# Designing a minibinder against a Bryobacterales DUF402 protein

The target was a DUF402 domain-containing protein from Bryobacterales.

Target sequence: MHDPLFLSFWLKHYSAIAMPLYLKKAAAVFPQSKLLPGGVLRIYPLSFQEAPLHEEYFDGALDPQAAAERAQLHLNDDVCFQVQLRWDLYQWTGDWELKPSTVYLEIFGPEFDTPRGEHVRIDLGPQRLYLPEEKSDNLRPVQANIRSLLHLAQDLENELVAERRLLWSEDEENFAERLKALLD

Starting binder: SETELSDAEWKAAREAIRELRRLRERLGPGSEAGRRLSALFRAYVDLRYNPGATLAERRSAVQEIRRHLA

Predicted starting complex, target first:
């Protein structure tokens, strides 16, 4: 279960001109890691198969306005604004520890190569972070991770005024119901 | 300078790139032909998004992309 879990959004009346605004909005609600803050802004042309046009590291918490202003300099309808961030999740290493996990916040231009035509996507990291650990009978850390994900999904949906959202992986398109079943 | 390339010219380049990306996937990005397409895209990107590129260079990059579609 190393396949990433994705959270995707489709927005009404989307155009490339709004990409920096949506980057700012999404970054503002993202719960950045307190344990290991820091991020990377990347601008990809055409598809993720191409090398980035721009790669810029940030120390500490990402400033959403500054990120949007930097991304604006590379705005085009065939680019993706990607922000690599961290958030803190419970992880199993022989016991449950709260640790930083890498995530990617992605704002797609309408002409950027994306498999689902989505406008905003979060790469939430390996799906196993949100599923029970076979070596532990304690479900509470996983349930906490799931609640963090569901809160983020709702915050993003509200902030973006999203028309549609989907939580998915390559092998499962209805992942949200699976996760909700793990909560009691 | 960028105002002299029409929106239609840029749209045609984007459409050609979309078709050539599909071709690259079909051929395999690691194949010789796939690597040639990747080099073509890199050359296009280096000129399209380079503020120092001249109008003639940008026009040539668009024309090169479109030539490969034919």
């Amino acid at each position: 279960m190393h396949d990433p879990l994705f959270l995707s959004f489709w927005l009404k009346h989307y155009s490339a001109i709004a990409m920096p605004l949506y980057l700012k909005k999404a970054a503002a609600v993202f719960p950045q890691s307190k344990l290991l803050p820091g991020g990377v802004l990347r601008i990809y042309p055409l598809s993720f198969q191409e090398a980035p046009l721009h790669e810029e590291y940030f120390d500490g918490a990402l400033d959403p306005q500054a990120a949007a202003e930097r991304a604006q300099l590379h705005l085009n309808d065939d680019v993706c604004f990607q922000v690599q961030l961290r958030w803190d999740l419970y992880q199993w290493t022989g016991d449950w520890e709260l640790k930083p996990s890498t995530v990617y916040l992605e704002i797609f231009g309408p002409e950027f190569d994306t498999p689902r035509g989505e406008h905003v996507r979060i790469d939430l990291g390996p799906q196993r972070l949100y599923l029970p650990e076979e070596k532990s009978d304690n479900l509470r850390p996983v349930q906490a991770n799931i609640r963090s994900l569901l809160h983020l999904a709702q915050d993003l949906e509200n902030e973006l005024v999203a028309e549609r959202r989907l939580l998915w992986s390559e092998d499962e398109e209805n992942f949200a119901e699976r996760l909700k079943a793990l909560l009691d | 300078s960028e105002t002299e390339l029409s929106d239609a010219e840029w749209k045609a380049a984007r459409e050609a790139i979309r078709e050539l990306r599909r071709l690259r996937e079909r051929l395999g990005p690691g194949s010789e032909a796939g690597r040639r397409l990747s080099a073509l895209f890199r050359a296009y990107v280096d000129l399209r998004y380079n503020p120092g590129a001249t109008l003639a260079e940008r026009r040539s990059a668009v024309q090169e992309i479109r030539r490969h579609l034919a």

All structures and effects on binding described here came from computer predictions, not laboratory measurements.

## The arginines of helices 1 and 2

The first variant changed binder arginine 18 to tyrosine, arginine 24 to serine, glutamate 25 to isoleucine and arginine 48 to glutamate. Arg18 and Arg24 had formed salt bridges with target Glu111 and Glu50, respectively. Arg24 and Glu25 had hydrogen-bonded to target Gln49, and Arg48 to target Asn76. Predicted binding was reduced, and no reliable pose emerged. Removing three positive charges beside an acidic surface was a plausible cause.

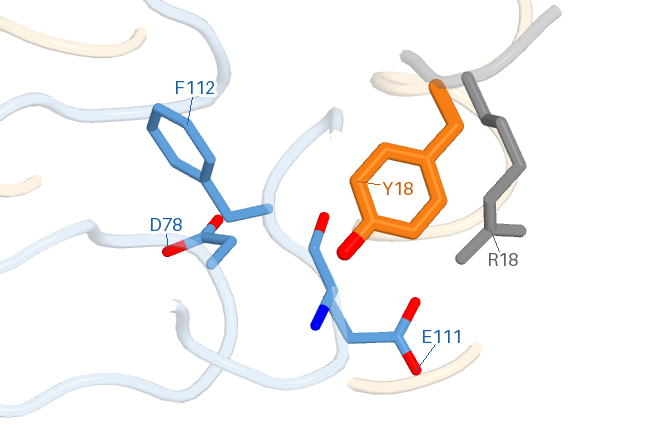
Arginine 18 to tyrosine on the parent's pose near target Asp78, Glu111 and Phe112, with the old side chain gray, the new one orange and target residues blue. Throughout, dashed lines are the polar contacts of just the one model drawn; a bond that most other predictions lack is treated as absent in the text.

The next variant combined arginine 21 to valine with arginine 48 to serine. Binder Arg21 had packed against and paired with target Asp113, while Arg48 bonded to target Asn76. The calculation disfavored the pair and could not place the binder with confidence. The shorter side chains probably could not reach those partners.

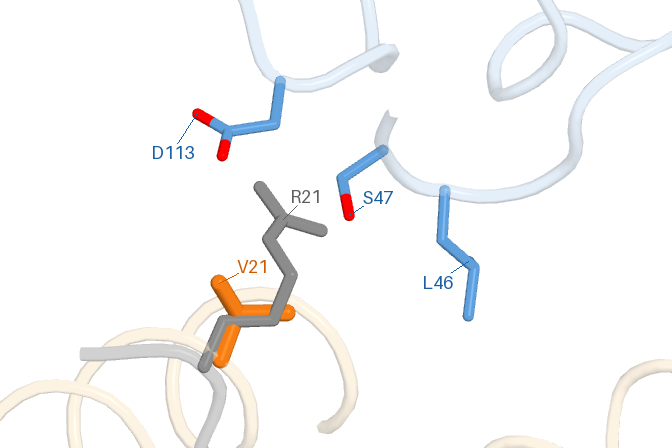
Arginine 21 to valine, overlaid on the parent's pose near target Leu46, Ser47 and Asp113.

Arginine 14 to lysine, arginine 21 to glutamine, arginine 24 to methionine and proline 29 to glutamine followed. The three arginines had paired with target Asp77, Asp113 and Glu50, respectively, whereas the loop residue Pro29 had no stable contact. This variant ranked worse, and its pose was uncertain. Lysine kept one charge, but losing the other two may have weakened helix 1's hold.

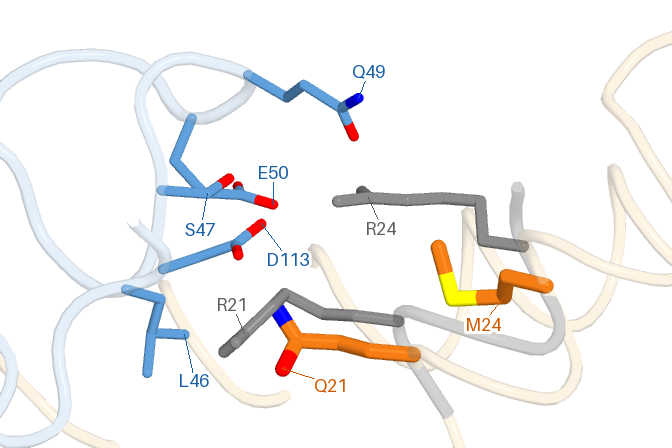
Arginine 21 to glutamine and arginine 24 to methionine, with target Gln49, Glu50 and Asp113.

## The end of helix 2 and the loop after helix 1

Another variant carried arginine 14 to tyrosine, proline 29 to valine, arginine 48 to methionine and tyrosine 49 to arginine. Binder Tyr49 had rested against target Pro45, Leu53, Asn76, Asp78 and Val79 and hydrogen-bonded to Asp78, while the two arginines engaged Asp77 and Asn76. The set was predicted to diminish binding and gave no dependable pose. Arginine likely fitted the partly hydrophobic tyrosine site poorly, though the other mutations could also have mattered.

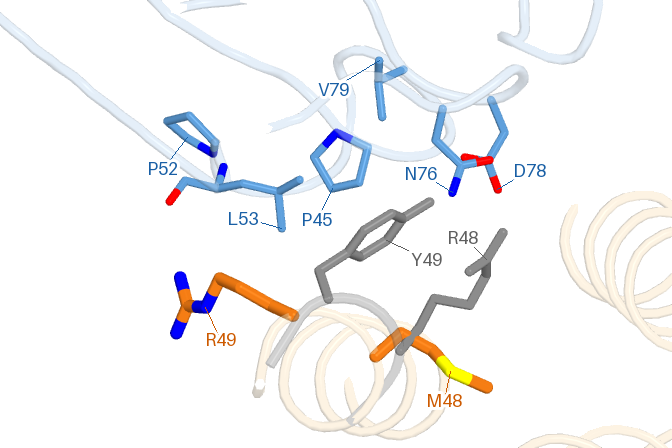
Tyrosine 49 to arginine and arginine 48 to methionine on the parent's pose, near target Pro45, Leu53, Asn76 and Asp78.

Proline 29 to phenylalanine was then tested alone, at the loop position that had lacked a steady partner. Predicted binding improved, and this became the parent sequence. Phe29 packed against target Gln49, although binder Phe41 lost its packing against target Glu50. The large ring presumably reached a surface that proline could not.

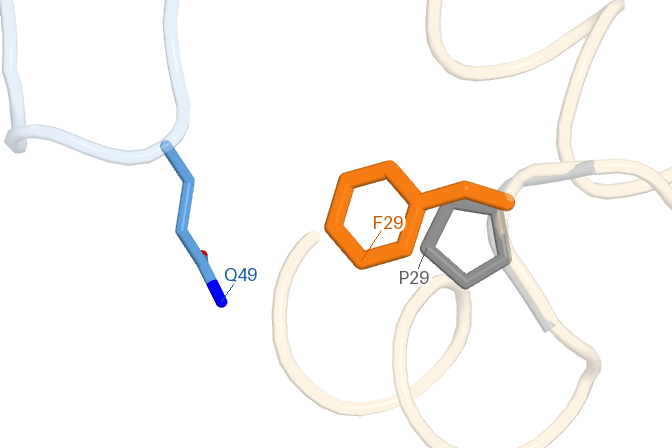
Proline 29 to phenylalanine beside target Gln49, with the old binder overlaid on the new pose.

Helix 2 next received valine 45 to proline, arginine 48 to glutamate and tyrosine 49 to leucine. Binder Val45 had touched target Pro45, Arg48 now engaged both Asn76 and Asp78, and Tyr49 held its usual site. The variant ranked far worse, with no trustworthy pose. Proline may have distorted the helix, glutamate could have repelled Asp78, and leucine lacked tyrosine's hydroxyl.

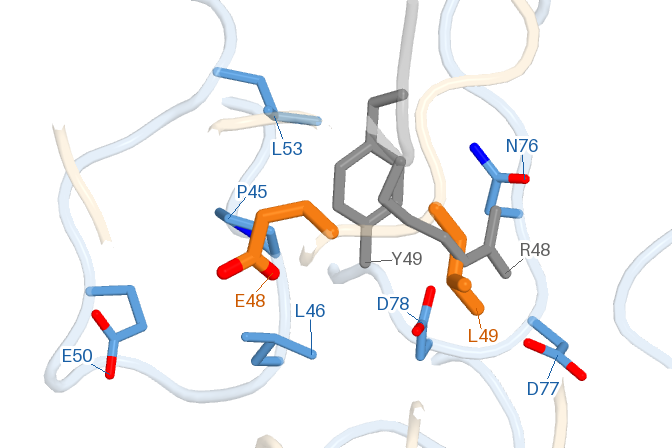
Tyrosine 49 to leucine and arginine 48 to glutamate on the parent's pose, near target Leu53, Asn76 and Asp78.

## Around target Leu46 and Glu50

Arginine 21 to glutamate was paired with phenylalanine 41 to isoleucine. In the parent, binder Arg21 had hydrogen-bonded to target Ser47 and Gln49 and paired with Asp113, while Phe41 only grazed Glu50. The calculation favored this variant, and both mutations were kept. Glu21 retained the Ser47 bond and lay against Glu50 despite their like charges, and Ile41 still only brushed Glu50. Binder Arg14 gained a salt bridge with target Asp78, while Arg18 traded its Glu111 salt bridge for packing and a backbone hydrogen bond at target Leu46. Those shifts may have outweighed the unfavorable charge, but neither mutation was tested alone.

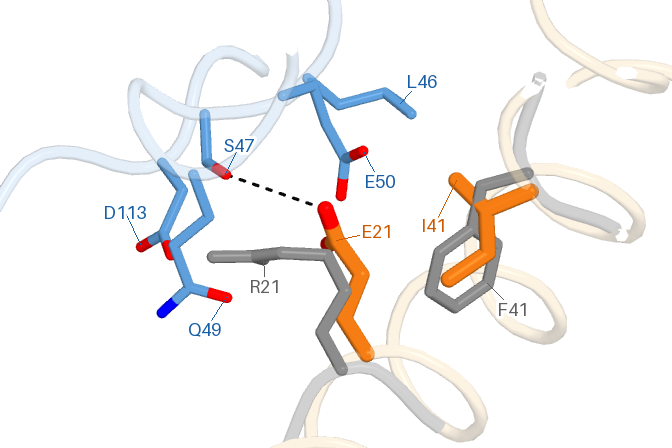
Arginine 21 to glutamate and phenylalanine 41 to isoleucine, with target Ser47, Glu50 and Asp113.

Next came arginine 14 to methionine, isoleucine 17 to phenylalanine and arginine 42 to leucine. Binder Arg14 had bridged target Asp77 and Asp78, Ile17 had packed on Leu46, and Arg42 had bonded to the backbone of Ala51 and Pro52. Predicted binding fell sharply, leaving the pose unresolved. Methionine could not replace the salt bridges, and phenylalanine may have crowded Leu46.

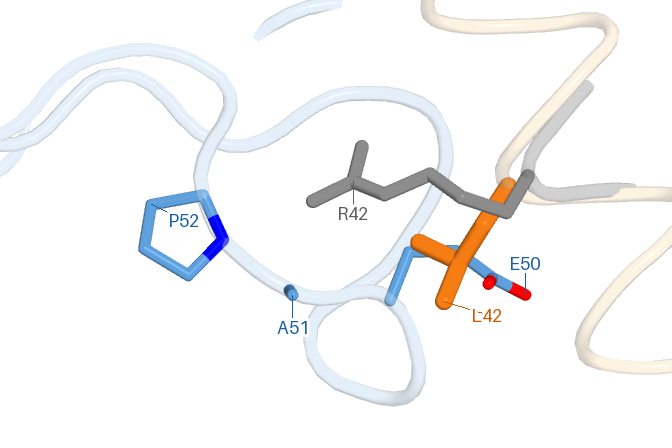
Arginine 42 to leucine on the parent's pose, near target Glu50, Ala51 and Pro52.

Glutamate 21 to tryptophan, isoleucine 41 to aspartate and arginine 42 to tryptophan altered the binder residues that touched target Ser47, Glu50 and the Ala51–Pro52 backbone. The combination was strongly disfavored by the calculation, which found no convincing pose. Two bulky rings and a new negative charge near Glu50 were all possible liabilities.

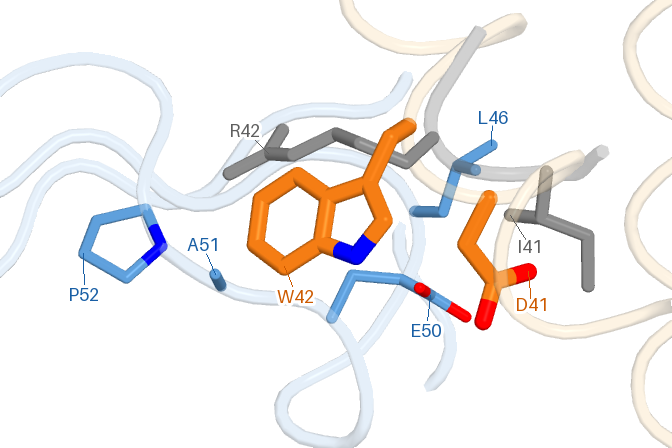
Arginine 42 to tryptophan and isoleucine 41 to aspartate on the parent's pose, near target Glu50, Ala51 and Pro52.

## Helix 2 and positions outside the interface

The following variant changed alanine 16 to arginine, leucine 27 to serine, valine 45 to isoleucine and isoleucine 65 to valine. Of these binder residues, only Val45 had a steady contact, with target Pro45. The set was predicted to boost binding and became the parent sequence. Ile45 reached target Leu46 and Glu50 as well as Pro45, the other three made no lasting contact, and Glu21 lost its Ser47 bond. Isoleucine's extra carbon offered the likeliest explanation, although its effect was not isolated.

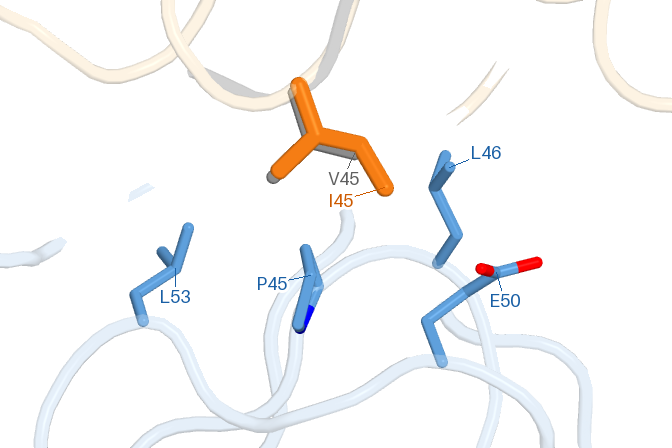
Valine 45 to isoleucine, with target Pro45, Leu46, Glu50 and Leu53.

Arginine 24 to threonine, phenylalanine 29 to leucine, isoleucine 41 to methionine and tyrosine 49 to lysine were then combined. Binder Arg24 had paired with target Glu50, Ile41 had skimmed it, Phe29 had leaned on target Gln49, and Tyr49 had occupied its site by Leu53. The variant ranked much worse and had no well-defined pose. Giving up a salt bridge and two aromatic contacts at once was probably too costly.

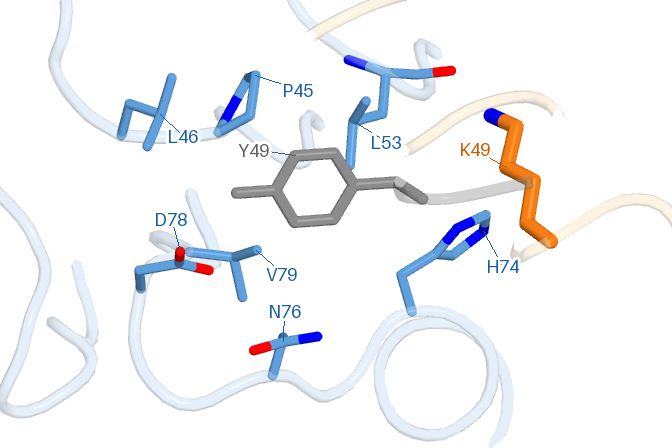
Tyrosine 49 to lysine on the parent's pose, near target Pro45, Leu53, Asp78 and Val79.

Tryptophan 10 to tyrosine, arginine 42 to lysine and glutamate 57 to glutamine came next. Only Arg42 had held the target, through a hydrogen bond to the Ala51 backbone. This variant ranked better, and all three mutations were carried forward. None of the new residues made a steady contact. Binder Glu21 regained target Ser47 and packed on Gln49 but came close to the like-charged Asp113, while Arg18 left Leu46. The contacts did not clearly explain the gain.

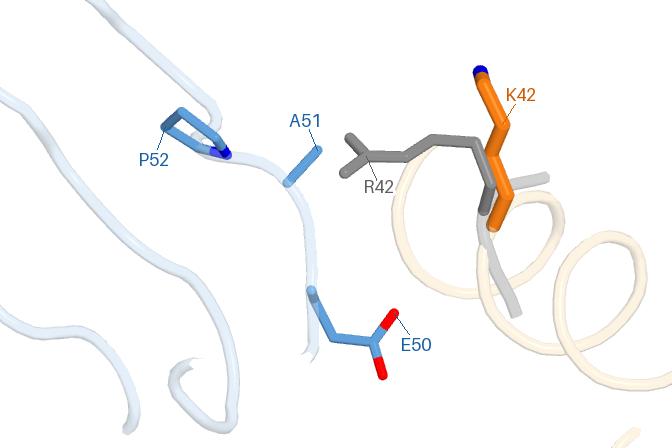
Arginine 42 to lysine, with target Glu50, Ala51 and Pro52.

## Around target Asp78 and Gln49

One variant joined glutamate 21 to lysine, isoleucine 41 to histidine, arginine 48 to methionine and tyrosine 49 to isoleucine. Binder Glu21 had contacted target Ser47 and Gln49, Ile41 now packed on Glu50, and Arg48 and Tyr49 both held Asp78. Predicted binding was greatly reduced, and the binder's placement was unclear. Lysine should have suited the nearby acids, but any benefit was apparently outweighed, perhaps by the loss of both polar links from helix 2 to Asp78.

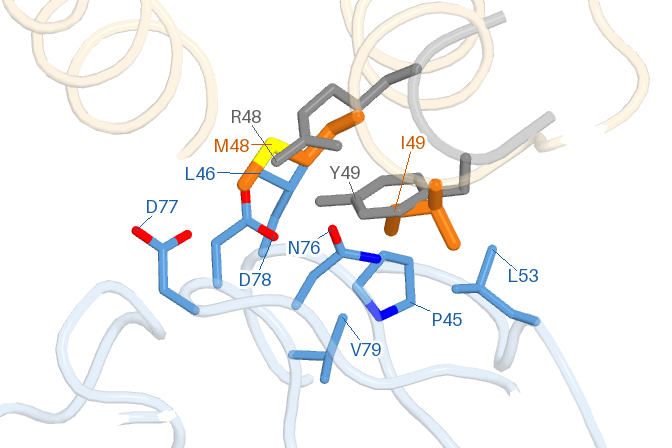
Tyrosine 49 to isoleucine and arginine 48 to methionine on the parent's pose, near target Leu53, Asn76 and Asp78.

Arginine 14 to proline, phenylalanine 29 to tyrosine, isoleucine 41 to leucine and tyrosine 49 to isoleucine were also tried together. Binder Arg14 by now bridged target Asp77, Asp78 and Glu111, Phe29 lightly touched Gln49, Ile41 met Glu50, and Tyr49 retained its broad contacts. The calculation heavily disfavored the variant and settled on no pose. The changes at 29 and 41 were conservative, so suspicion fell on the helix-breaking proline and the missing Tyr49 ring.

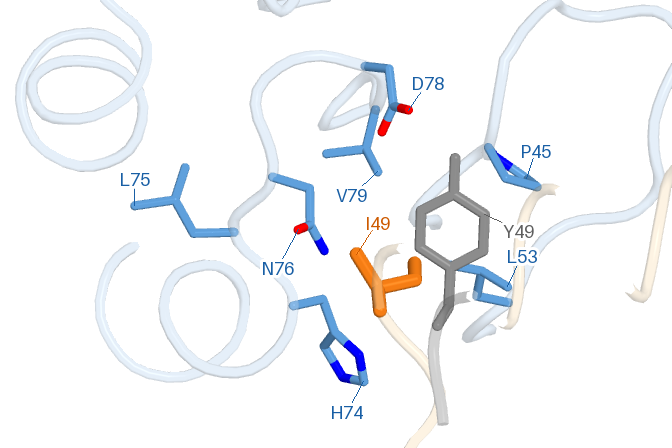
Tyrosine 49 to isoleucine on the parent's pose, near target Pro45, Leu53, Asp78 and Val79.

A further variant made arginine 14 to phenylalanine, arginine 18 to lysine, phenylalanine 29 to arginine and tyrosine 49 to aspartate. Binder Arg14 had held its three acidic partners, Arg18 the target Glu111 backbone and Tyr49 its site by Asp78, while Phe29 grazed Gln49. These mutations were predicted to diminish binding severely, with no credible pose. Removing Arg14's charge while placing an acid beside Asp78 probably made the electrostatics unfavorable.

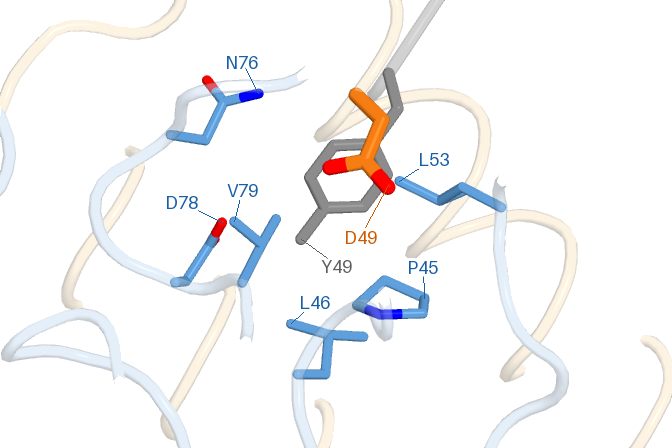
Tyrosine 49 to aspartate on the parent's pose, near target Leu53, Asn76 and Asp78.

## What the predictions favor

The best design was the parent sequence established by the mutations at positions 10, 42 and 57. It ranked far better than the starting binder and had a confidently predicted interface.

Final binder: SETELSDAEYKAARERIRELERLRERSGFGSEAGRRLSALIKAYIDLRYNPGATLAQRRSAVQEVRRHLA

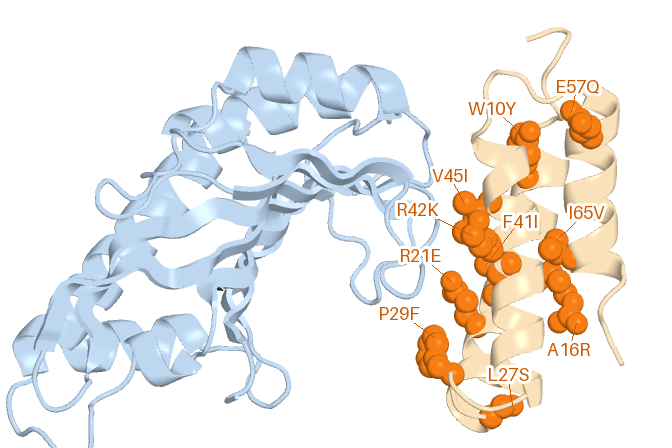
The final complex, with the target pale blue, the binder pale orange and side chains that differ from the start shown as orange spheres.

The predictions favored arginines facing the target's acidic loops: binder Arg14 against Asp77, Asp78 and Glu111, Arg48 against Asp78, and Arg24 against Glu50. Binder Tyr49 supplied both a ring for the patch around target Pro45, Leu53 and Val79 and a hydrogen bond to Asp78. Every variant replacing one of these four ranked worse, though always with other mutations present.

Hydrophobic packing came from binder Ile17, Tyr44 and Ile45 around target Leu46, and from Ile41 against Glu50. Phenylalanine at binder position 29 was the only mutation shown to be favorable on its own, although its contact with target Gln49 ended up light. Positive charge was not required everywhere, since position 21 accepted a glutamate bonded to target Ser47.

The calculations argued against removing the anchoring arginines or Tyr49 and, more tentatively, against acids facing Asp78, prolines within the contacting helices and tryptophans at binder positions 21 and 42.